Substitutions in a nanobody designed against a bacterial N-acetyltransferase

The target is a bacterial N-acetyltransferase: MSNEGLEIRHHDEGSQGEYRAHLSNSDKIGRLTWKKRGENVRVADHTLVPKEIGGRGIAAALVDALIKDARQEGFKIVPQCSYVEKKFDEHPEWSDLRAL

The starting nanobody, numbered sequentially rather than by an antibody scheme, is: EVQLVESGGRLVRTGGSLRLSCAASGFPVDKALTGWFRQAPGKEREVVAAISSGDGKTWHADFVKGRFTISRDNAKNTVYLQMNSLKPEDTAVYYCAAYLRSSSGSGGDYYAYWGQGTQVTVSS

Structure prediction before any mutation:
Amino acid sequence: MSNEGLEIRHHDEGSQGEYRAHLSNSDKIGRLTWKKRGENVRVADHTLVPKEIGGRGIAAALVDALIKDARQEGFKIVPQCSYVEKKFDEHPEWSDLRAL
Amino acid sequence: EVQLVESGGRLVRTGGSLRLSCAASGFPVDKALTGWFRQAPGKEREVVAAISSGDGKTWHADFVKGRFTISRDNAKNTVYLQMNSLKPEDTAVYYCAAYLRSSSGSGGDYYAYWGQGTQVTVSS
């Protein structure tokens, strides 16, 4: 099943926030949370995709949204969550977005 | 104990070539995202190139694209940076780095481990 109707919504509270993945055919929501560290760093600390909507690339879409925002807004990322760290390991082209 | 030891930095003329080596110990280089960074005097450290864990997919920053090539030799546990068409702007201390988990326990934080750096100086 493709990710038809997939929408990523971002809730930004300033010092923390969350990306939420919504599907048109499910009330289950994928989530990626972040917390601010210092001036221009977001710590990506949790990624959760319910089993009912798993295996559809939803966690990857959540990370892609975070990466897009980092490029556009100029912040760096600490991959604290194991899923996000794995994605950074697989994507060396994101190396300039990783916080030192 | 994790160690990264850079070597190969020296004085070269504009247009010259140089290969840097990063010998790793304490972990297999193909099990970590590794990369090269540089820092010129008065500037922030910046990433130059990176190579992924496992399949060895590479990335190079735009300012070195086409001139520098990162590579890895798993048998020697070593990461390389081949630097061609060198410019005075490439003058910097070059550092090797690897991203590893700090422990085998739950919560697994990742840390960057750094070598001591090797000086590259490009004269006109």

All structures and binding effects described here are computed predictions, and none is an experimental measurement.

The first variant carries R101W in the binder's CDR3. Benchmarked against the starting design, which is the initial reference, it ranks lower for predicted binding. R101 only grazes target S82, and the tryptophan variant has no reliable pose, so the contacts do not explain the loss. The reference is unchanged.

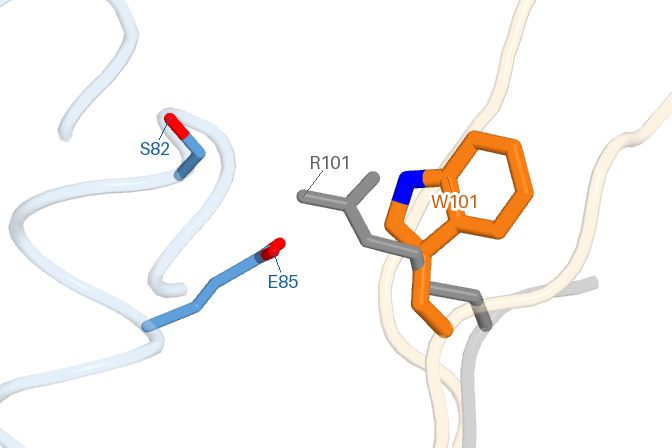
R101W beside target S82 and E85, with the old side chain in gray, the new one in orange and target residues in blue. These views use one predicted model apiece and draw its polar contacts as dashes; the text counts only contacts that most of the models share.

The thing to know about A50W/Y99Q is that it greatly weakens the modelled interaction. A50 in CDR2 lightly touches target P92 and S95, while Y99 in CDR3 rests against target R98. The variant cannot be placed with confidence and is dropped. Crowding at position 50 and loss of the ring at 99 are both plausible causes, which the pair cannot separate.

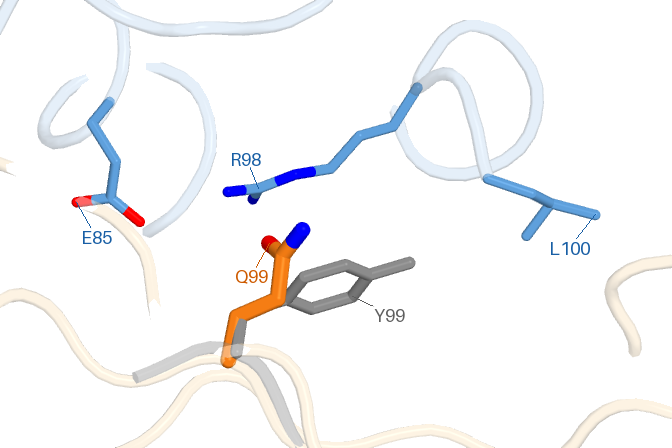
Y99Q, laid onto the reference pose, with target E85, R98 and L100.

Y99D may render the binder far less potent than the reference, according to the prediction, and no dependable pose emerges. Although aspartate could in principle pair with target R98, it removes the broad ring lying against that arginine and brings a negative charge near target E85. Either could be costly, and Y99 stays.

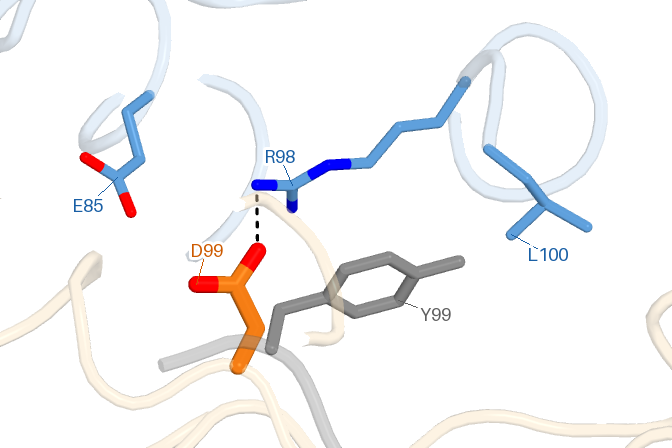
Y99D with target E85, R98 and L100.

With K57W in CDR2, predicted affinity falls. The lysine hydrogen-bonds to the backbone of target E90 and leans on target P92. The variant's pose is uncertain, but a rigid indole probably cannot reproduce the reach of a flexible chain ending in an amine. K57 is retained.

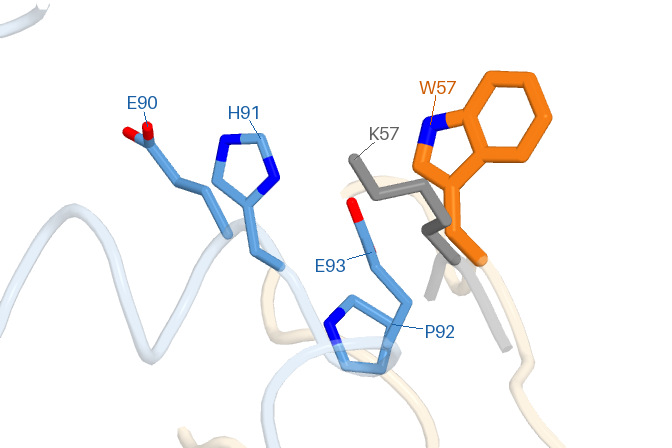
K57W with target E90, H91, P92 and E93.

The computed consequence of W59I, also in CDR2, is greatly weakened binding. W59 spreads across target P92, E93, S95 and D96. The isoleucine variant has no trustworthy pose, and its small branched side chain seems unlikely to cover the same surface. The reference stands.

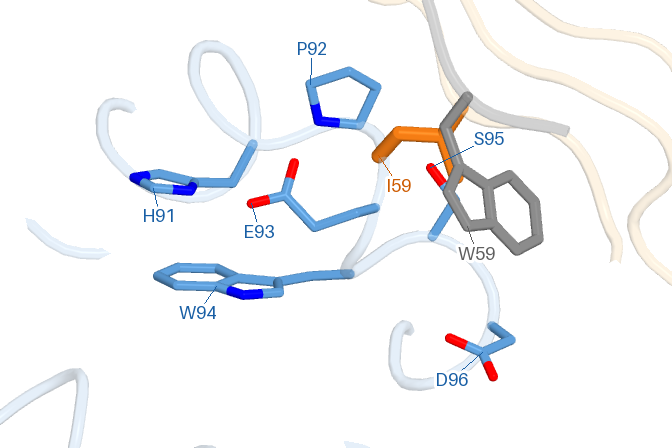
W59I, laid onto the reference pose, with target P92, E93, S95 and D96.

Set against the reference, K57L ranks far lower for predicted binding and is discarded. Leucine could offer nonpolar contact to target P92, but its side chain cannot donate a hydrogen bond to the target E90 backbone. Without a settled pose, the importance of lysine's polar tip remains an inference.

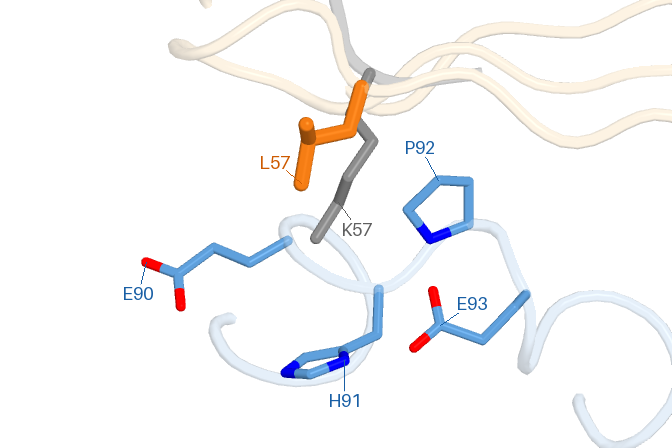
K57L with target E90, H91, P92 and E93.

The main point about S52E in CDR2 is that it sharply weakens the predicted interaction. The small serine sits against target P92, and the glutamate variant finds no clear placement. A longer, negative side chain may be both crowded and repelled near target D89, E90 and E93. S52 stays.

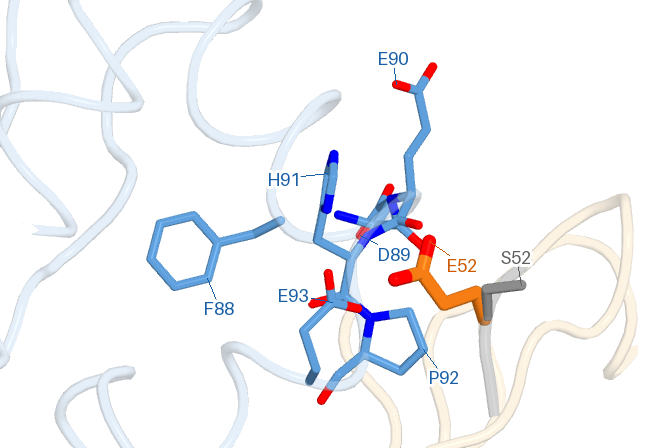
S52E, laid onto the reference pose, with target D89, E90, P92 and E93.

W59N is expected to make the binder far less potent than the reference. No reliable pose shows asparagine taking over the contacts with target P92, E93, S95 and D96. Since a polar and a nonpolar replacement both fare badly, the breadth of the tryptophan ring is probably what counts, and it is kept.

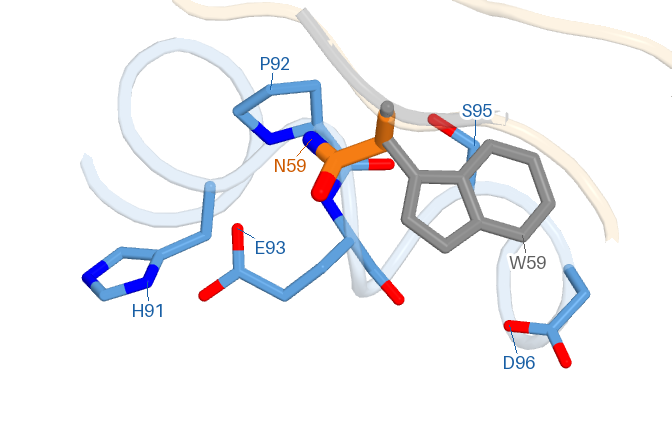
W59N, laid onto the reference pose, with target P92, E93, S95 and D96.

With G105E/Y110V, both in CDR3, predicted affinity rises, and this variant becomes the reference. Position 105 has no persistent target contact as glycine or glutamate. Valine at 110 lies against target E85, as tyrosine does in the starting design. These contacts neither explain the gain nor assign it to one substitution.

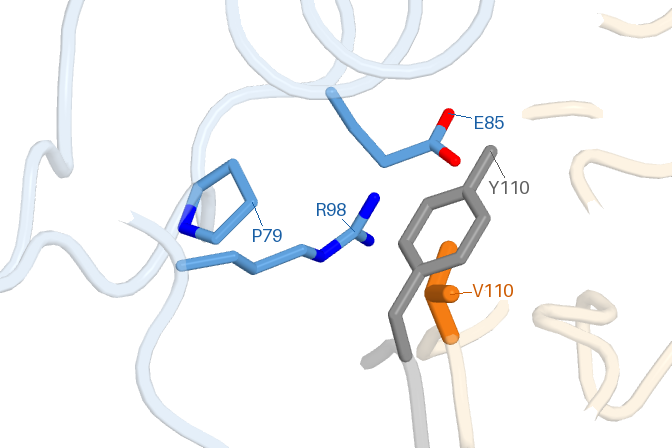
Y110V with target P79, E85 and R98.

The modelled consequence of V110Y, which restores tyrosine while keeping E105, is weakened binding. Yet tyrosine keeps the contact with target E85, adds one with target R98 and hydrogen-bonds to target D89, so extra contacts need not mean a better design. The comparison isolates a benefit from valine, perhaps because its compact shape suits the loop, and leaves the contribution of E105 open. V110 is carried forward.

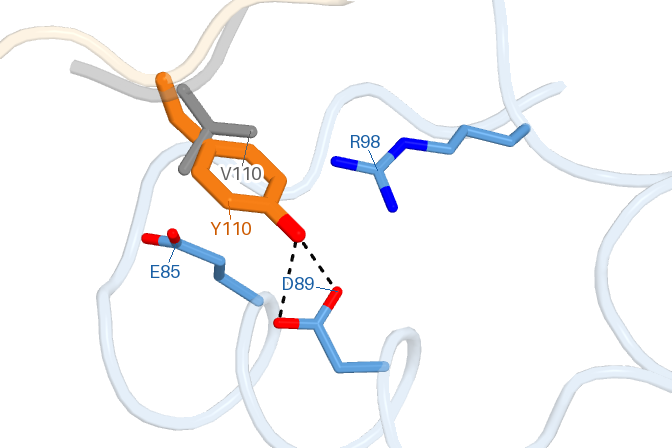
V110Y with target E85, D89 and R98.

Benchmarked against the reference that now holds G105E/Y110V, R101W ranks higher for predicted binding and is adopted. Here R101 forms a salt bridge with target E85, which tryptophan trades for packing against target S82. CDR2 also gains contacts: binder S52 meets target D89, and binder S53 makes hydrogen bonds to it, including through the backbone. The benefit may therefore come partly from how the whole binder sits. The same substitution loses in the starting design, so its value appears to depend on the rest of CDR3.

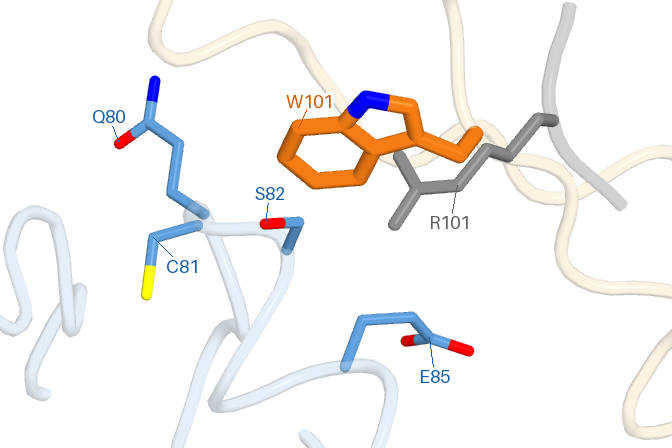
R101W with target Q80, C81, S82 and E85.

What matters about L33D in CDR1 is that it severely weakens the computed interaction. L33 nestles against target F88 and D89, whereas the aspartate variant has no dependable pose. It likely gives up nonpolar contact with the phenylalanine and sets one carboxylate beside another. L33 is retained.

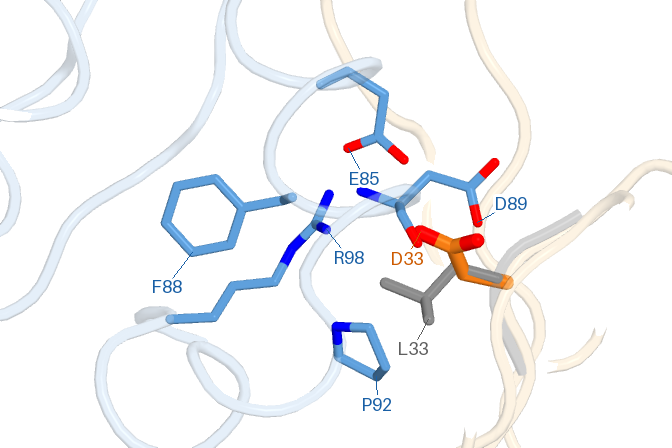
L33D, laid onto the reference pose, with target E85, F88, D89 and P92.

L33I/V110L is predicted to leave the binder far less potent than the reference, and is set aside. In the reference, L33 contacts target F88 and D89, and V110 contacts target E85. The variant cannot be confidently placed. Both substitutions preserve hydrophobicity, which suggests that shape matters, though neither can be blamed individually.

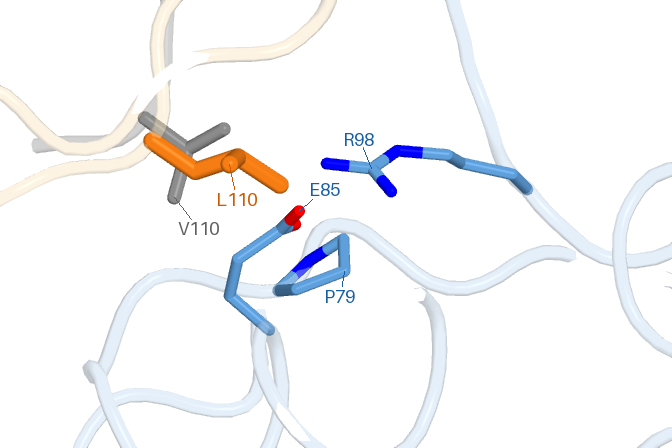
V110L, laid onto the reference pose, with target P79, E85 and R98.

With K57G, modelled affinity falls steeply. In this reference, K57 lies against target P92 and forms a salt bridge with target E93. Glycine has no side chain for either role and may also loosen CDR2, although the variant's pose is too uncertain to confirm this. The lysine stays.

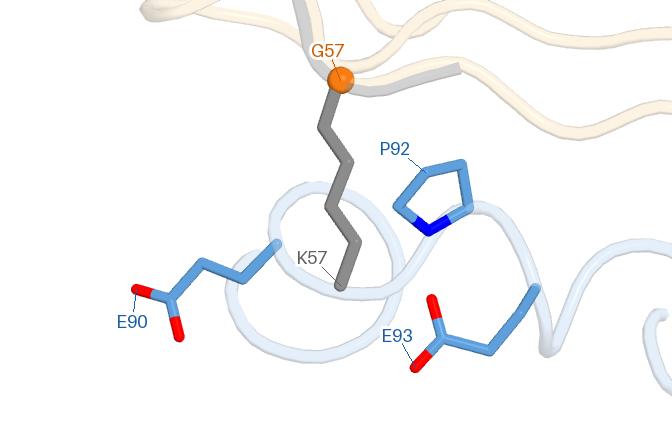
K57G, laid onto the reference pose, with target E90, P92 and E93.

The predicted consequence of A50L is much weaker binding, with no reliable pose. Alanine only brushes target P92 and S95, but light contact need not mean spare room. Leucine probably overfills the space, a reading consistent with the earlier variant containing A50W. A50 is kept.

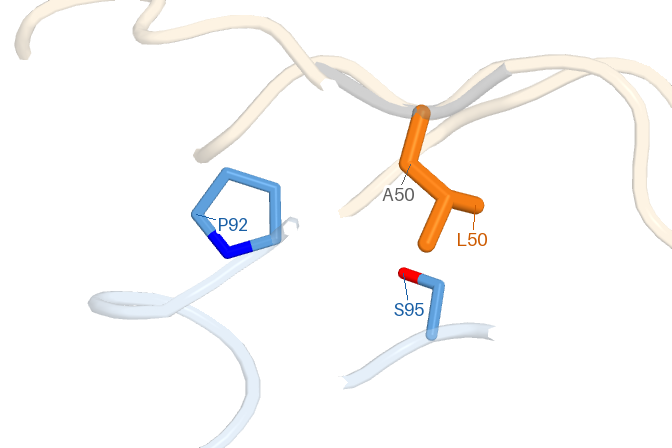
A50L, laid onto the reference pose, with target P92 and S95.

Compared with the reference, K57A/V110P ranks far lower for computed binding and is dropped. Alanine removes the charge that pairs with target E93 and shortens the chain touching target P92. Proline replaces the valine against target E85 and constrains the CDR3 backbone. The variant has no clear placement, and either substitution could be responsible.

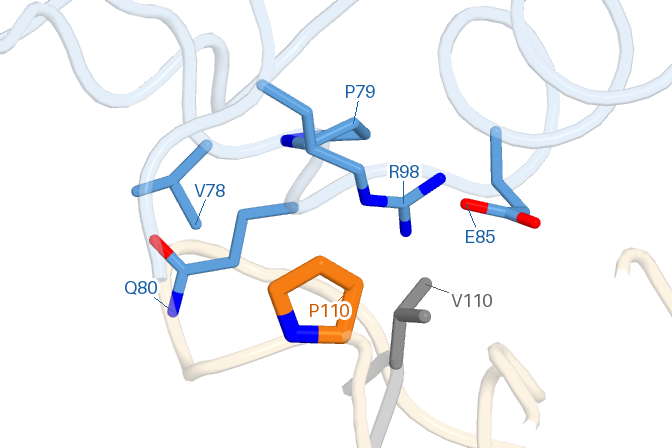
V110P, laid onto the reference pose, with target P79, Q80, E85 and R98.

The thing to know about Y99F is that it strengthens the predicted interaction, giving a new reference. Phenylalanine keeps the ring against target R98 and also contacts target E85. Losing the hydroxyl may let the ring settle better between them. Together with the losses for the aspartate and glutamine variants, this suggests that the ring is the useful part.

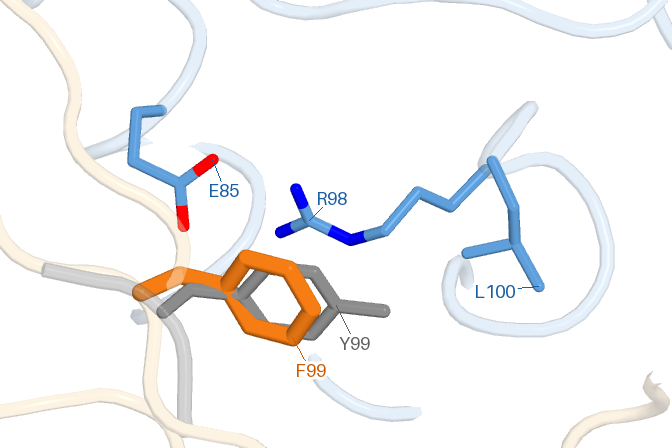
Y99F with target E85, R98 and L100.

The best design overall carries Y99F/R101W/G105E/Y110V, all in CDR3. It ranks far above the start for predicted binding, and its interface is modelled with confidence. Its sequence is: EVQLVESGGRLVRTGGSLRLSCAASGFPVDKALTGWFRQAPGKEREVVAAISSGDGKTWHADFVKGRFTISRDNAKNTVYLQMNSLKPEDTAVYYCAAFLWSSSESGGDVYAYWGQGTQVTVSS

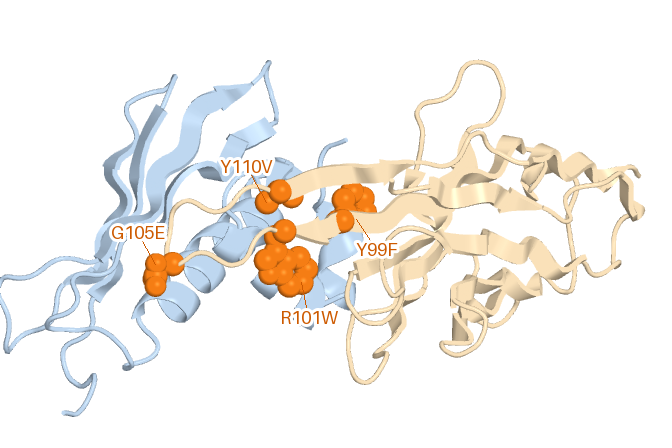
The final complex, with the target in pale blue, the binder in pale orange and side chains that differ from the start as orange spheres.

Against this target, the predictions favor a CDR3 with two aromatic side chains and a compact nonpolar one. Binder F99 lies against target E85 and R98. In the final complex, binder W101 covers target S82, E85, K86 and D89, though it is favored only once G105E/Y110V is present. Binder V110 meets target Q80, C81, S82 and E85, and binder G108 shares a backbone hydrogen bond with target S82. Binder E105 has no demonstrated role of its own.

Elsewhere, the predictions favor keeping the starting residues: a leucine at binder position 33 against target F88 and D89, a long, positive lysine at 57 reaching target E93, and a broad tryptophan at 59 across target P92, E93, S95 and D96. Small residues suit binder positions 50 and 52, and the neighboring S53 supplies hydrogen bonds to target D89. In the binder's framework, F37, R45 and W114 contact target L100, and V47 contacts target S95 and D96, although no variant tests these or S53.

The predictions disfavor acidic side chains at binder positions 33, 52 and 99, added bulk at 50, smaller residues at 59, uncharged replacements at 57 and a return to tyrosine at 110.